Mutating a minibinder against a Gilvibacter HPt domain

The target is an HPt domain-containing protein from Gilvibacter.

Target sequence: MEQPNLDYLKEISDGQPEVIAQFVGIIKEEFPGEFEQYQQLMKEKDWQHAAAMVHKLKHKISILGLKEGRAVAVTHEDALKGGDYQHSEAFAAVLNKIEVFLKDK

Starting binder: DEDEFEIFMEIMKKLKKIPKGKKLEKYIIVIMKIFLSPDDDDVLDEVEEVLADDDDDDAVEEAAELIKKAIRVFL

In silico complex, binder last:
């Protein structure tokens, strides 16, 4: 079972803690609002705008090392563009992992 | 989508190879913001600030080309 991690961020920052902290800070600042907005768009059944939010979240999922989560995000985004929300629970589980991870940062 | 993340990582790897300085950190952060926050209007203002600080340094020019590539791919 994969968990969010800082491996990619450590790679691009050459392990520099100040740079890692800035990247984590950006994600912490943006992710809660993006998650909340995604939930609202899903509630409204605004599939096209929800897919756009999934695309944006997918980049955060990717940089946090969630390879399986990225595959879920790709699938969910494509499905939402056709009005198909069958992957919503799997995608929400990915976002919840990130939410928990960010609490400790 | 996987191509975009791979392109992002390639850009950052190339950027890491440029000689380090205070300005290199600013380039890394700007490219990361372009990737993570493409809808944020403040990101383009920050790009202009970083690029406007002209220098005859070849490293600055190479970093500027990487930022321009990030803009083309992610924006």
């Amino acid at each position: 079972m994969e968990q969010p991690n800082l491996d990619y961020l450590k790679e691009i920052s050459d392990g520099q803690p100040e740079v890692i902290a800035q990247f984590v800070g950006i994600i912490k600042e943006e992710f809660p609002g993006e998650f909340e907005q995604y939930q609202q768009l899903m509630k409204e059944k605004d599939w096209q705008h929800a897919a756009a939010m999934v695309h944006k979240l997918k980049h955060k999922i990717s940089i946090l090392g969630l390879k399986e989560g990225r595959a879920v995000a790709v699938t969910h985004e494509d499905a939402l563009k056709g009005g198909d929300y069958q992957h919503s629970e799997a995608f929400a589980a990915v976002l919840n992992k990130i939410e928990v991870f960010l609490k400790d940062k | 989508d996987e191509d975009e993340f791979e392109i992002f990582m390639e850009i950052m790897k190339k950027l890491k190879k440029i000689p380090k300085g205070k300005k290199l950190e600013k380039y890394i952060i700007v490219i990361m913001k372009i990737f993570l926050s493409p809808d944020d209007d403040d990101v383009l203002d920050e790009v202009e600030e970083v690029l406007a600080d002209d220098d005859d340094d070849d490293a600055v020019e190479e970093a500027a080309e990487l930022i321009k590539k990030a803009i083309r791919v992610f924006l």

None of these binders was made or tested, so the structures and the effects on binding are all predictions.

D1A+E4R: predicted binding deteriorates sharply versus the working design, which is still the starting binder. The binder's Asp1, in the N-terminal loop, hydrogen bonds to the target's His55 and forms a salt bridge with Lys58; alanine only grazes that lysine. In the first helix, Glu4 hydrogen bonds to the target's His59, whereas arginine bonds to His55 instead. Either lost carboxylate could be responsible, and neither mutation is kept.

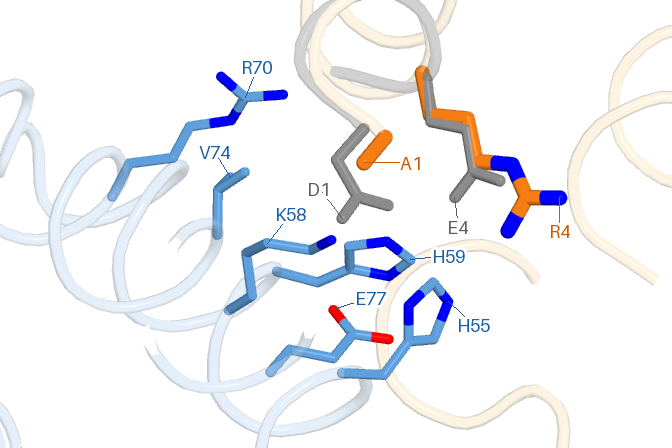
D1A+E4R near the target's His55, Lys58 and His59, with old side chains in gray, new ones in orange and target residues in blue. These views use one predicted model apiece and draw its polar contacts as dashes; a bond that most other predictions lack is treated as absent in the text.

From what the model says, I28E+F35H likely diminishes binding by a large margin. Both sites lie in the binder's second helix. Glu28 still rests against the target's Phe23, but puts a charge where isoleucine offered a greasy surface. His35 stays against the target's His59 without the backbone hydrogen bond that Phe35 made. The bonds from the binder's Glu4 to His59 and from its Leu36 backbone to Lys60 also disappear, so the disturbance seems to spread. The pair is dropped.

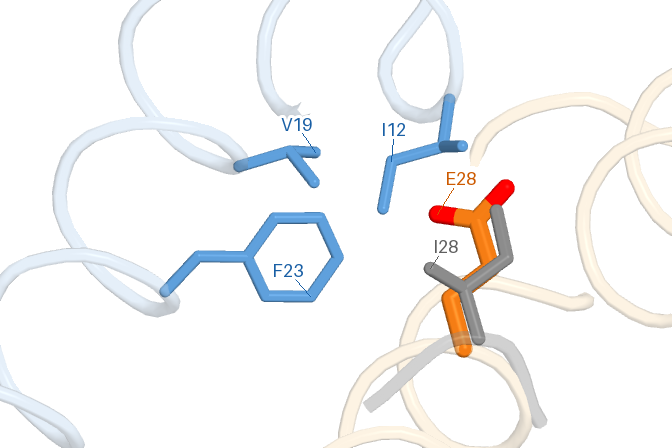
I28E beside the target's Ile12, Val19 and Phe23.

The modeled complex suggests that F5W leaves binding about where it was. Tryptophan keeps the contacts that Phe5, in the first helix, makes with the target's Tyr8, Ser62 and Ile63, and extends to Arg70. The binder's Met32 picks up the target's Ile12, but Met9 lets go of that residue and Leu36 loses His59. Gains and losses may simply cancel, and the working design is unchanged.

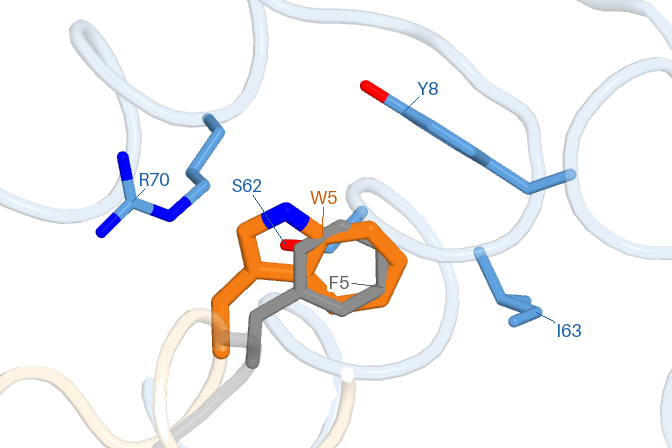
F5W among the target's Tyr8, Ser62, Ile63 and Arg70.

E4H+K20N appears in the prediction to impair binding. The binder's His4 only brushes the target's His59, to which glutamate hydrogen bonded. Lys20, in the loop after the first helix, had just a glancing contact with the target's Asp14 and Gln16, and asparagine makes no lasting one. A new salt bridge from the binder's Asp3 to the target's Arg70 does not make up the difference. I suspect position 4, though it is not isolated here, and both mutations are set aside.

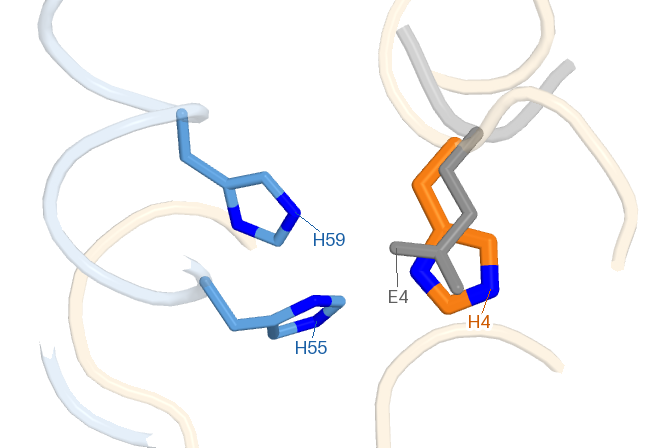
E4H next to the target's His55 and His59.

With I29H in place, the binder is predicted to hold the target much as before. Ile29, in the second helix, lies against the target's Gln22 and Phe23, while histidine only skims Gln22 and Ile26. That packing can apparently be given up at little cost, but nothing is gained and isoleucine stays.

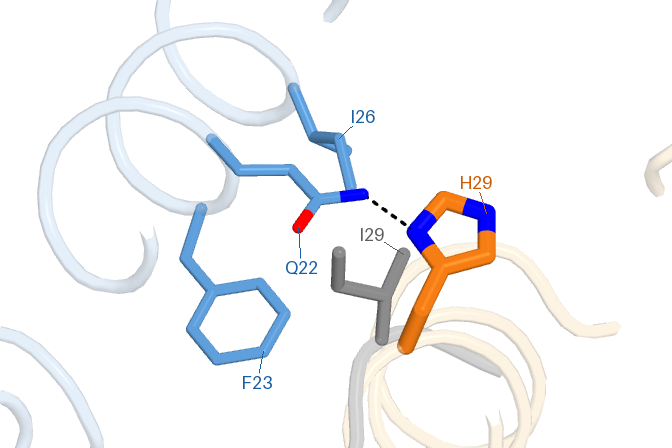
I29H facing the target's Gln22, Phe23 and Ile26.

E25N: predicted binding improves over the working design. Glu25, early in the second helix, leans on the target's Val19. Asparagine preserves that contact and adds a hydrogen bond to Gln16 in a target loop. A short, neutral amide can both donate and accept, which plausibly suits this partner. Meanwhile the binder's Asp1 leaves the target's Lys58 and Glu77, shedding both a salt bridge and a repulsion. E25N joins the working design.

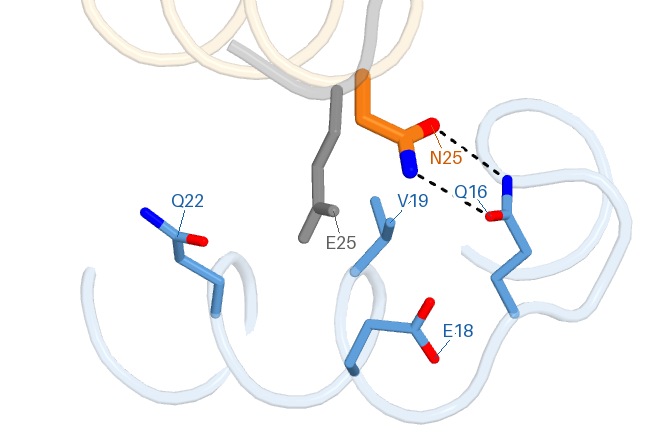
E25N with the target's Gln16, Glu18, Val19 and Gln22.

According to the model, L36K likely weakens binding severely. Leu36, at the end of the second helix, nestles against the target's Ile27, His59 and Lys60, and its backbone hydrogen bonds to Lys60. Lysine abandons all of this for Ile26 and a salt bridge with Glu30, while the binder's Ser37 loses its own bond to Glu30. A positive charge is probably unwelcome beside the target's Lys60, and the new salt bridge seems poor compensation. Leucine is retained.

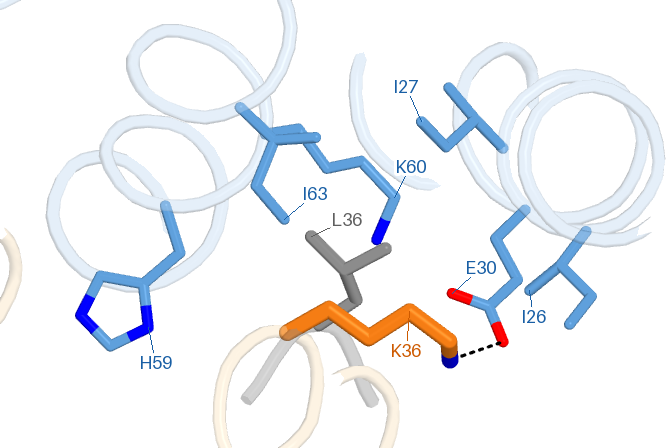
L36K among the target's Ile26, Ile27, Glu30, His59, Lys60 and Ile63.

The modeled complex suggests that D1L+M9Y loosens binding. By now the binder's Asp1 only grazes the target's Val74, and leucine finds no steady partner. Met9, in the first helix, touches the target's Tyr8 and Ile12; tyrosine keeps Tyr8 but trades Ile12 for contact and a hydrogen bond with Glu11. Exchanging nonpolar packing for a polar bond may be the cost, although the change at position 1 could contribute. Neither is carried forward.

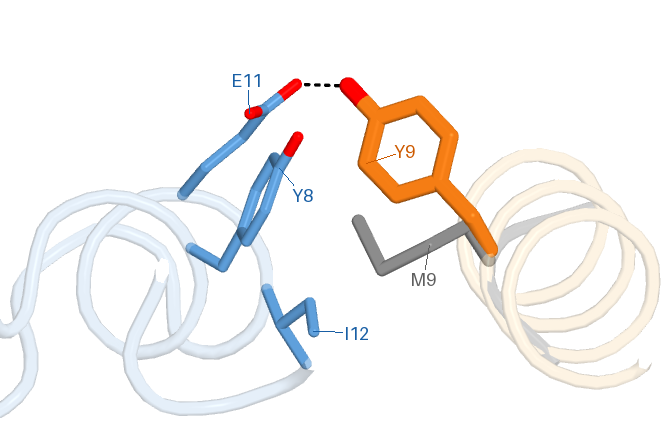
M9Y near the target's Tyr8, Glu11 and Ile12.

I29L+F35I appears to impair binding in the model. The binder's Leu29 keeps the target's Phe23 but loses Gln22. Ile35 still meets the target's His59, yet lacks the backbone hydrogen bond, just as His35 did. The binder's Phe74 comes into contact with His59 as Leu36 leaves it. Since position 29 tolerated histidine, position 35 is the likelier culprit, and the pair is discarded.

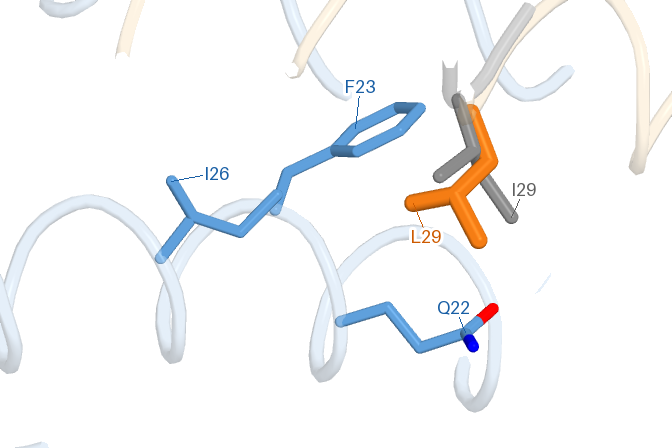
I29L facing the target's Gln22, Phe23 and Ile26.

Once P38S is introduced, the binder is expected to bind about as tightly as before. In the loop after the second helix, proline and serine alike make only slight contact with the target's Lys56. The binder's Asp39 loses its salt bridge to that lysine, and Lys16 slips off the target's Ile12, with no evident penalty. Proline remains.

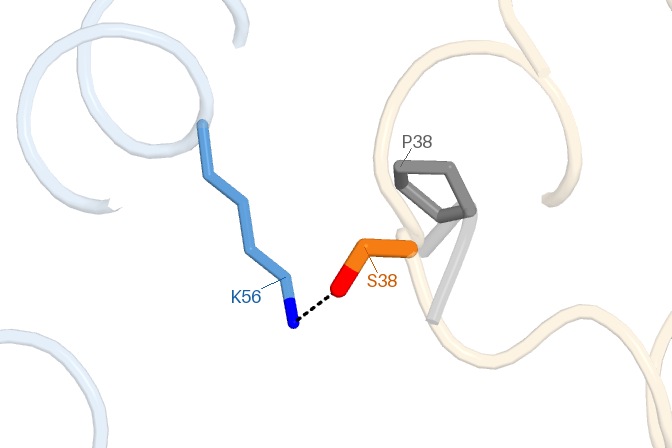
P38S beside the target's Lys56.

F5L+F35W: computed binding falls below that of the working design. The binder's smaller Leu5 reaches the target's Tyr8 and Ser62 but no longer Ile63. Trp35 does reach Ile63 as well as His59, but the backbone hydrogen bond to His59 is missing again, so an aromatic ring alone does not secure it. The binder's Glu4 also loses a bond to the target's His55, and Met32 loses Ile63. The two mutations cannot be weighed separately, and neither is kept.

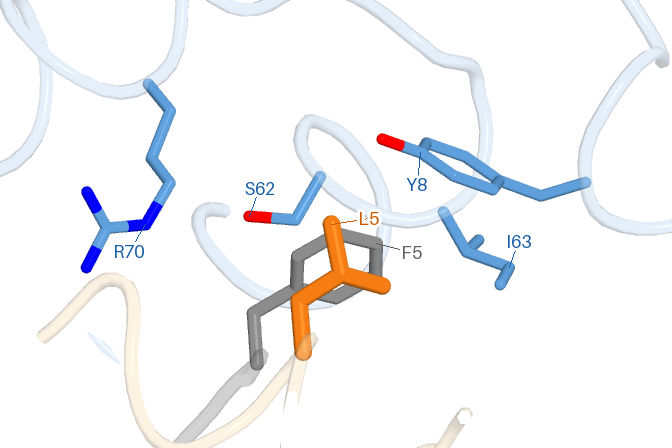
F5L among the target's Tyr8, Ser62, Ile63 and Arg70.

From what the model says, L36D likely has little effect on binding. This is surprising, because the binder's Asp36 gives up leucine's packing and backbone bond and sits near the target's like-charged Glu30. It does, however, form a salt bridge with the target's Lys60. Leucine and aspartate each engage Lys60 and lysine did not, so holding that residue may matter more than hydrophobicity as such. Several polar contacts elsewhere also shift, which clouds the picture. The working design keeps Leu36.

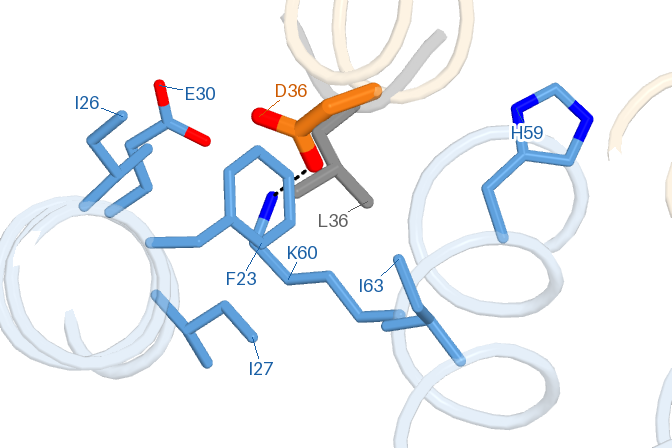
L36D among the target's Ile27, Glu30, His59, Lys60 and Ile63.

The modeled complex suggests that F5W+M32V tightens binding. The binder's Trp5 again adds the target's Arg70 to Tyr8, Ser62 and Ile63. In the second helix, Met32 spanned the target's Phe23 and Ile63, whereas the compact valine touches only Phe23. The core rearranges: the binder's Leu36 shifts from His59 onto Ile63, Phe8 moves from Ile12 to Tyr8, and Met9 releases Ile12. F5W alone was neutral before E25N was present, so valine may help the larger ring settle in, but M32V is not examined on its own. Both mutations enter the working design.

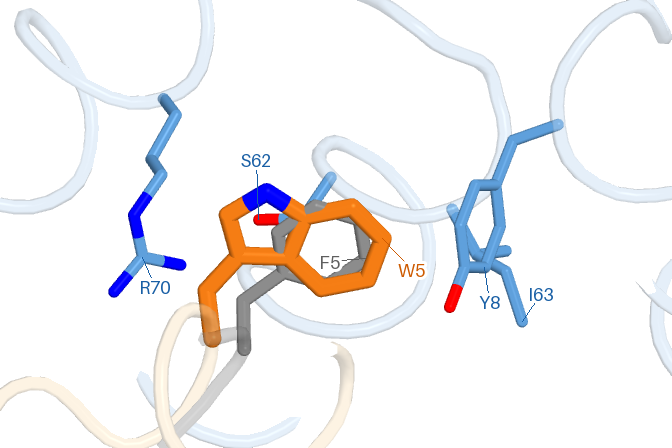
F5W with the target's Tyr8, Ser62, Ile63 and Arg70.

E4V+K16M appears to reduce the predicted binding. The binder's Val4 cannot replace glutamate's hydrogen bonds to the target's His55 and His59. Lys16, late in the first helix, bonds to the backbone of the target's Glu11, pairs with Asp14 and lies along Ile12. Methionine still touches Ile12 and Asp14 but has no amino group for the polar interactions. The binder's Leu36 also loses Ile27 and its backbone bond to Lys60. Both sites lose polar anchors, so either could account for the result, and both revert.

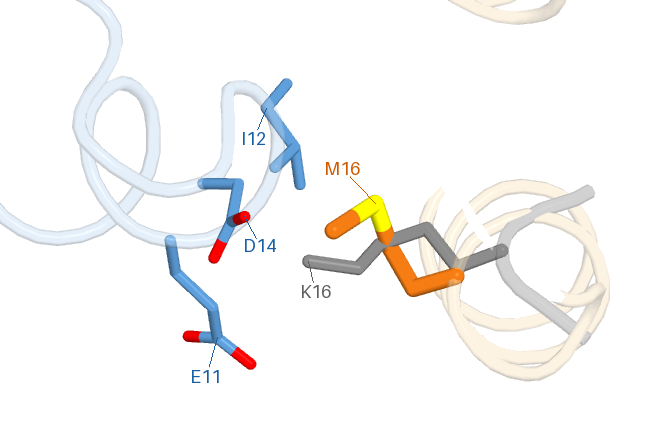
K16M near the target's Glu11, Ile12 and Asp14.

With I28Q+K33V in place, the binder is predicted to hold the target more loosely. The binder's Gln28 leaves the target's Phe23 to hydrogen bond with the backbone of Ile12. Further along the second helix, Lys33 lay against the target's Ile26, which the shorter valine scarcely reaches. As with M9Y, a new hydrogen bond seems not to repay lost nonpolar contact, though the blame cannot be divided. The working design stands.

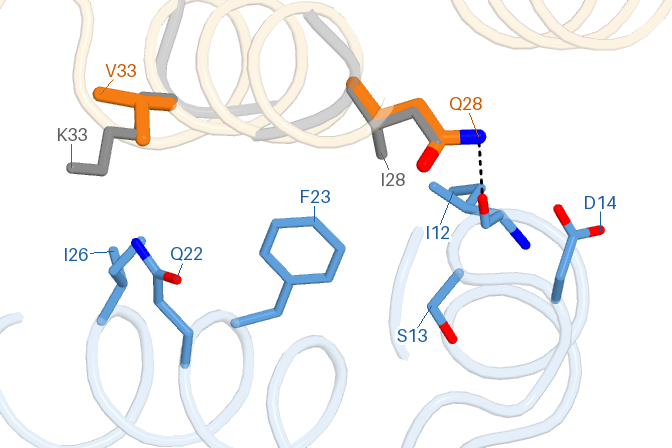
I28Q+K33V opposite the target's Ile12, Phe23 and Ile26.

V32Q: predicted binding deteriorates sharply versus the working design. The binder's Gln32 keeps the target's Phe23 and even adds Ile12, but it places an amide among nonpolar side chains with no hydrogen bond to the target. Nearby, the binder's Leu36 loses Ile27 and its backbone bond to Lys60. Methionine and valine were both accommodated here, so polarity is a likelier problem than length. Valine stays.

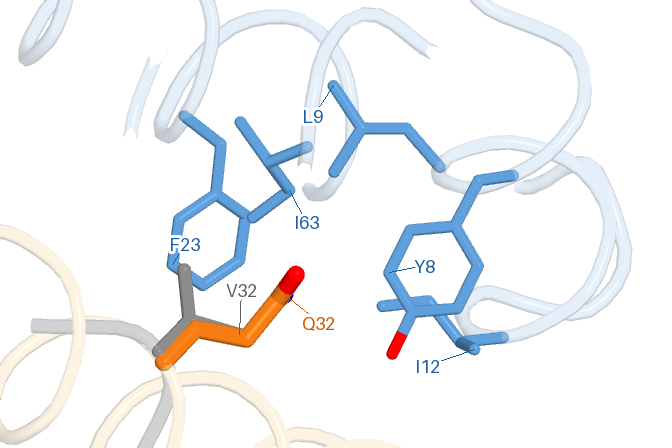
V32Q among the target's Tyr8, Leu9, Ile12, Phe23 and Ile63.

The best design overall carries F5W+E25N+M32V. It is predicted to bind better than the starting binder, and its interface is modeled with confidence.

Final binder: DEDEWEIFMEIMKKLKKIPKGKKLNKYIIVIVKIFLSPDDDDVLDEVEEVLADDDDDDAVEEAAELIKKAIRVFL

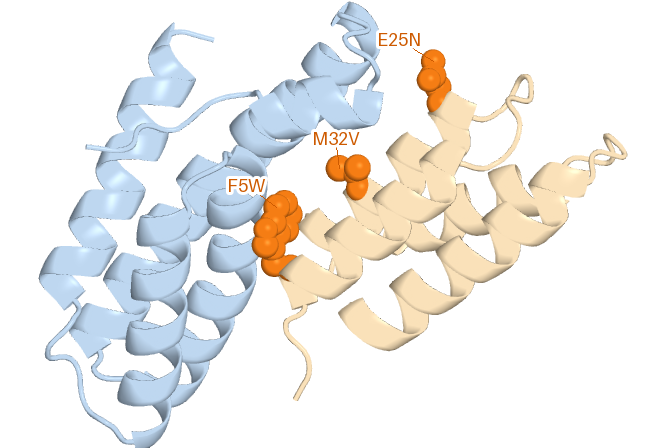
The whole final complex, with the target in pale blue, the binder in pale orange and the side chains of F5W+E25N+M32V as orange spheres.

The predictions favor a binder that covers the target's Tyr8, Ile12, Phe23, Ile26, Ile27 and Ile63 with nonpolar surface from two helices. That means a large aromatic at binder position 5, supported by Phe8, Met9 and Met12, with isoleucine at 28 and a nonpolar residue at 32, where valine does well alongside Trp5. Position 36 should engage the target's Lys60, either as leucine or, about equally well, as aspartate. Phenylalanine is favored at 35, since each replacement lost the backbone bond to the target's His59, though always in company with another mutation.

Around that core, the predictions favor asparagine at binder position 25 for the target's Gln16. On the weaker evidence of paired mutations, they also favor glutamate at 4 for His55 and His59, lysine at 16 for Glu11 and Asp14, and a side chain at 33 long enough to reach Ile26. Positions 29 and 38 look more forgiving. The clearest things to avoid are lysine at 36 and glutamine at 32, followed by polar residues at 28 and, more generally, new polar contacts bought by giving up the nonpolar core.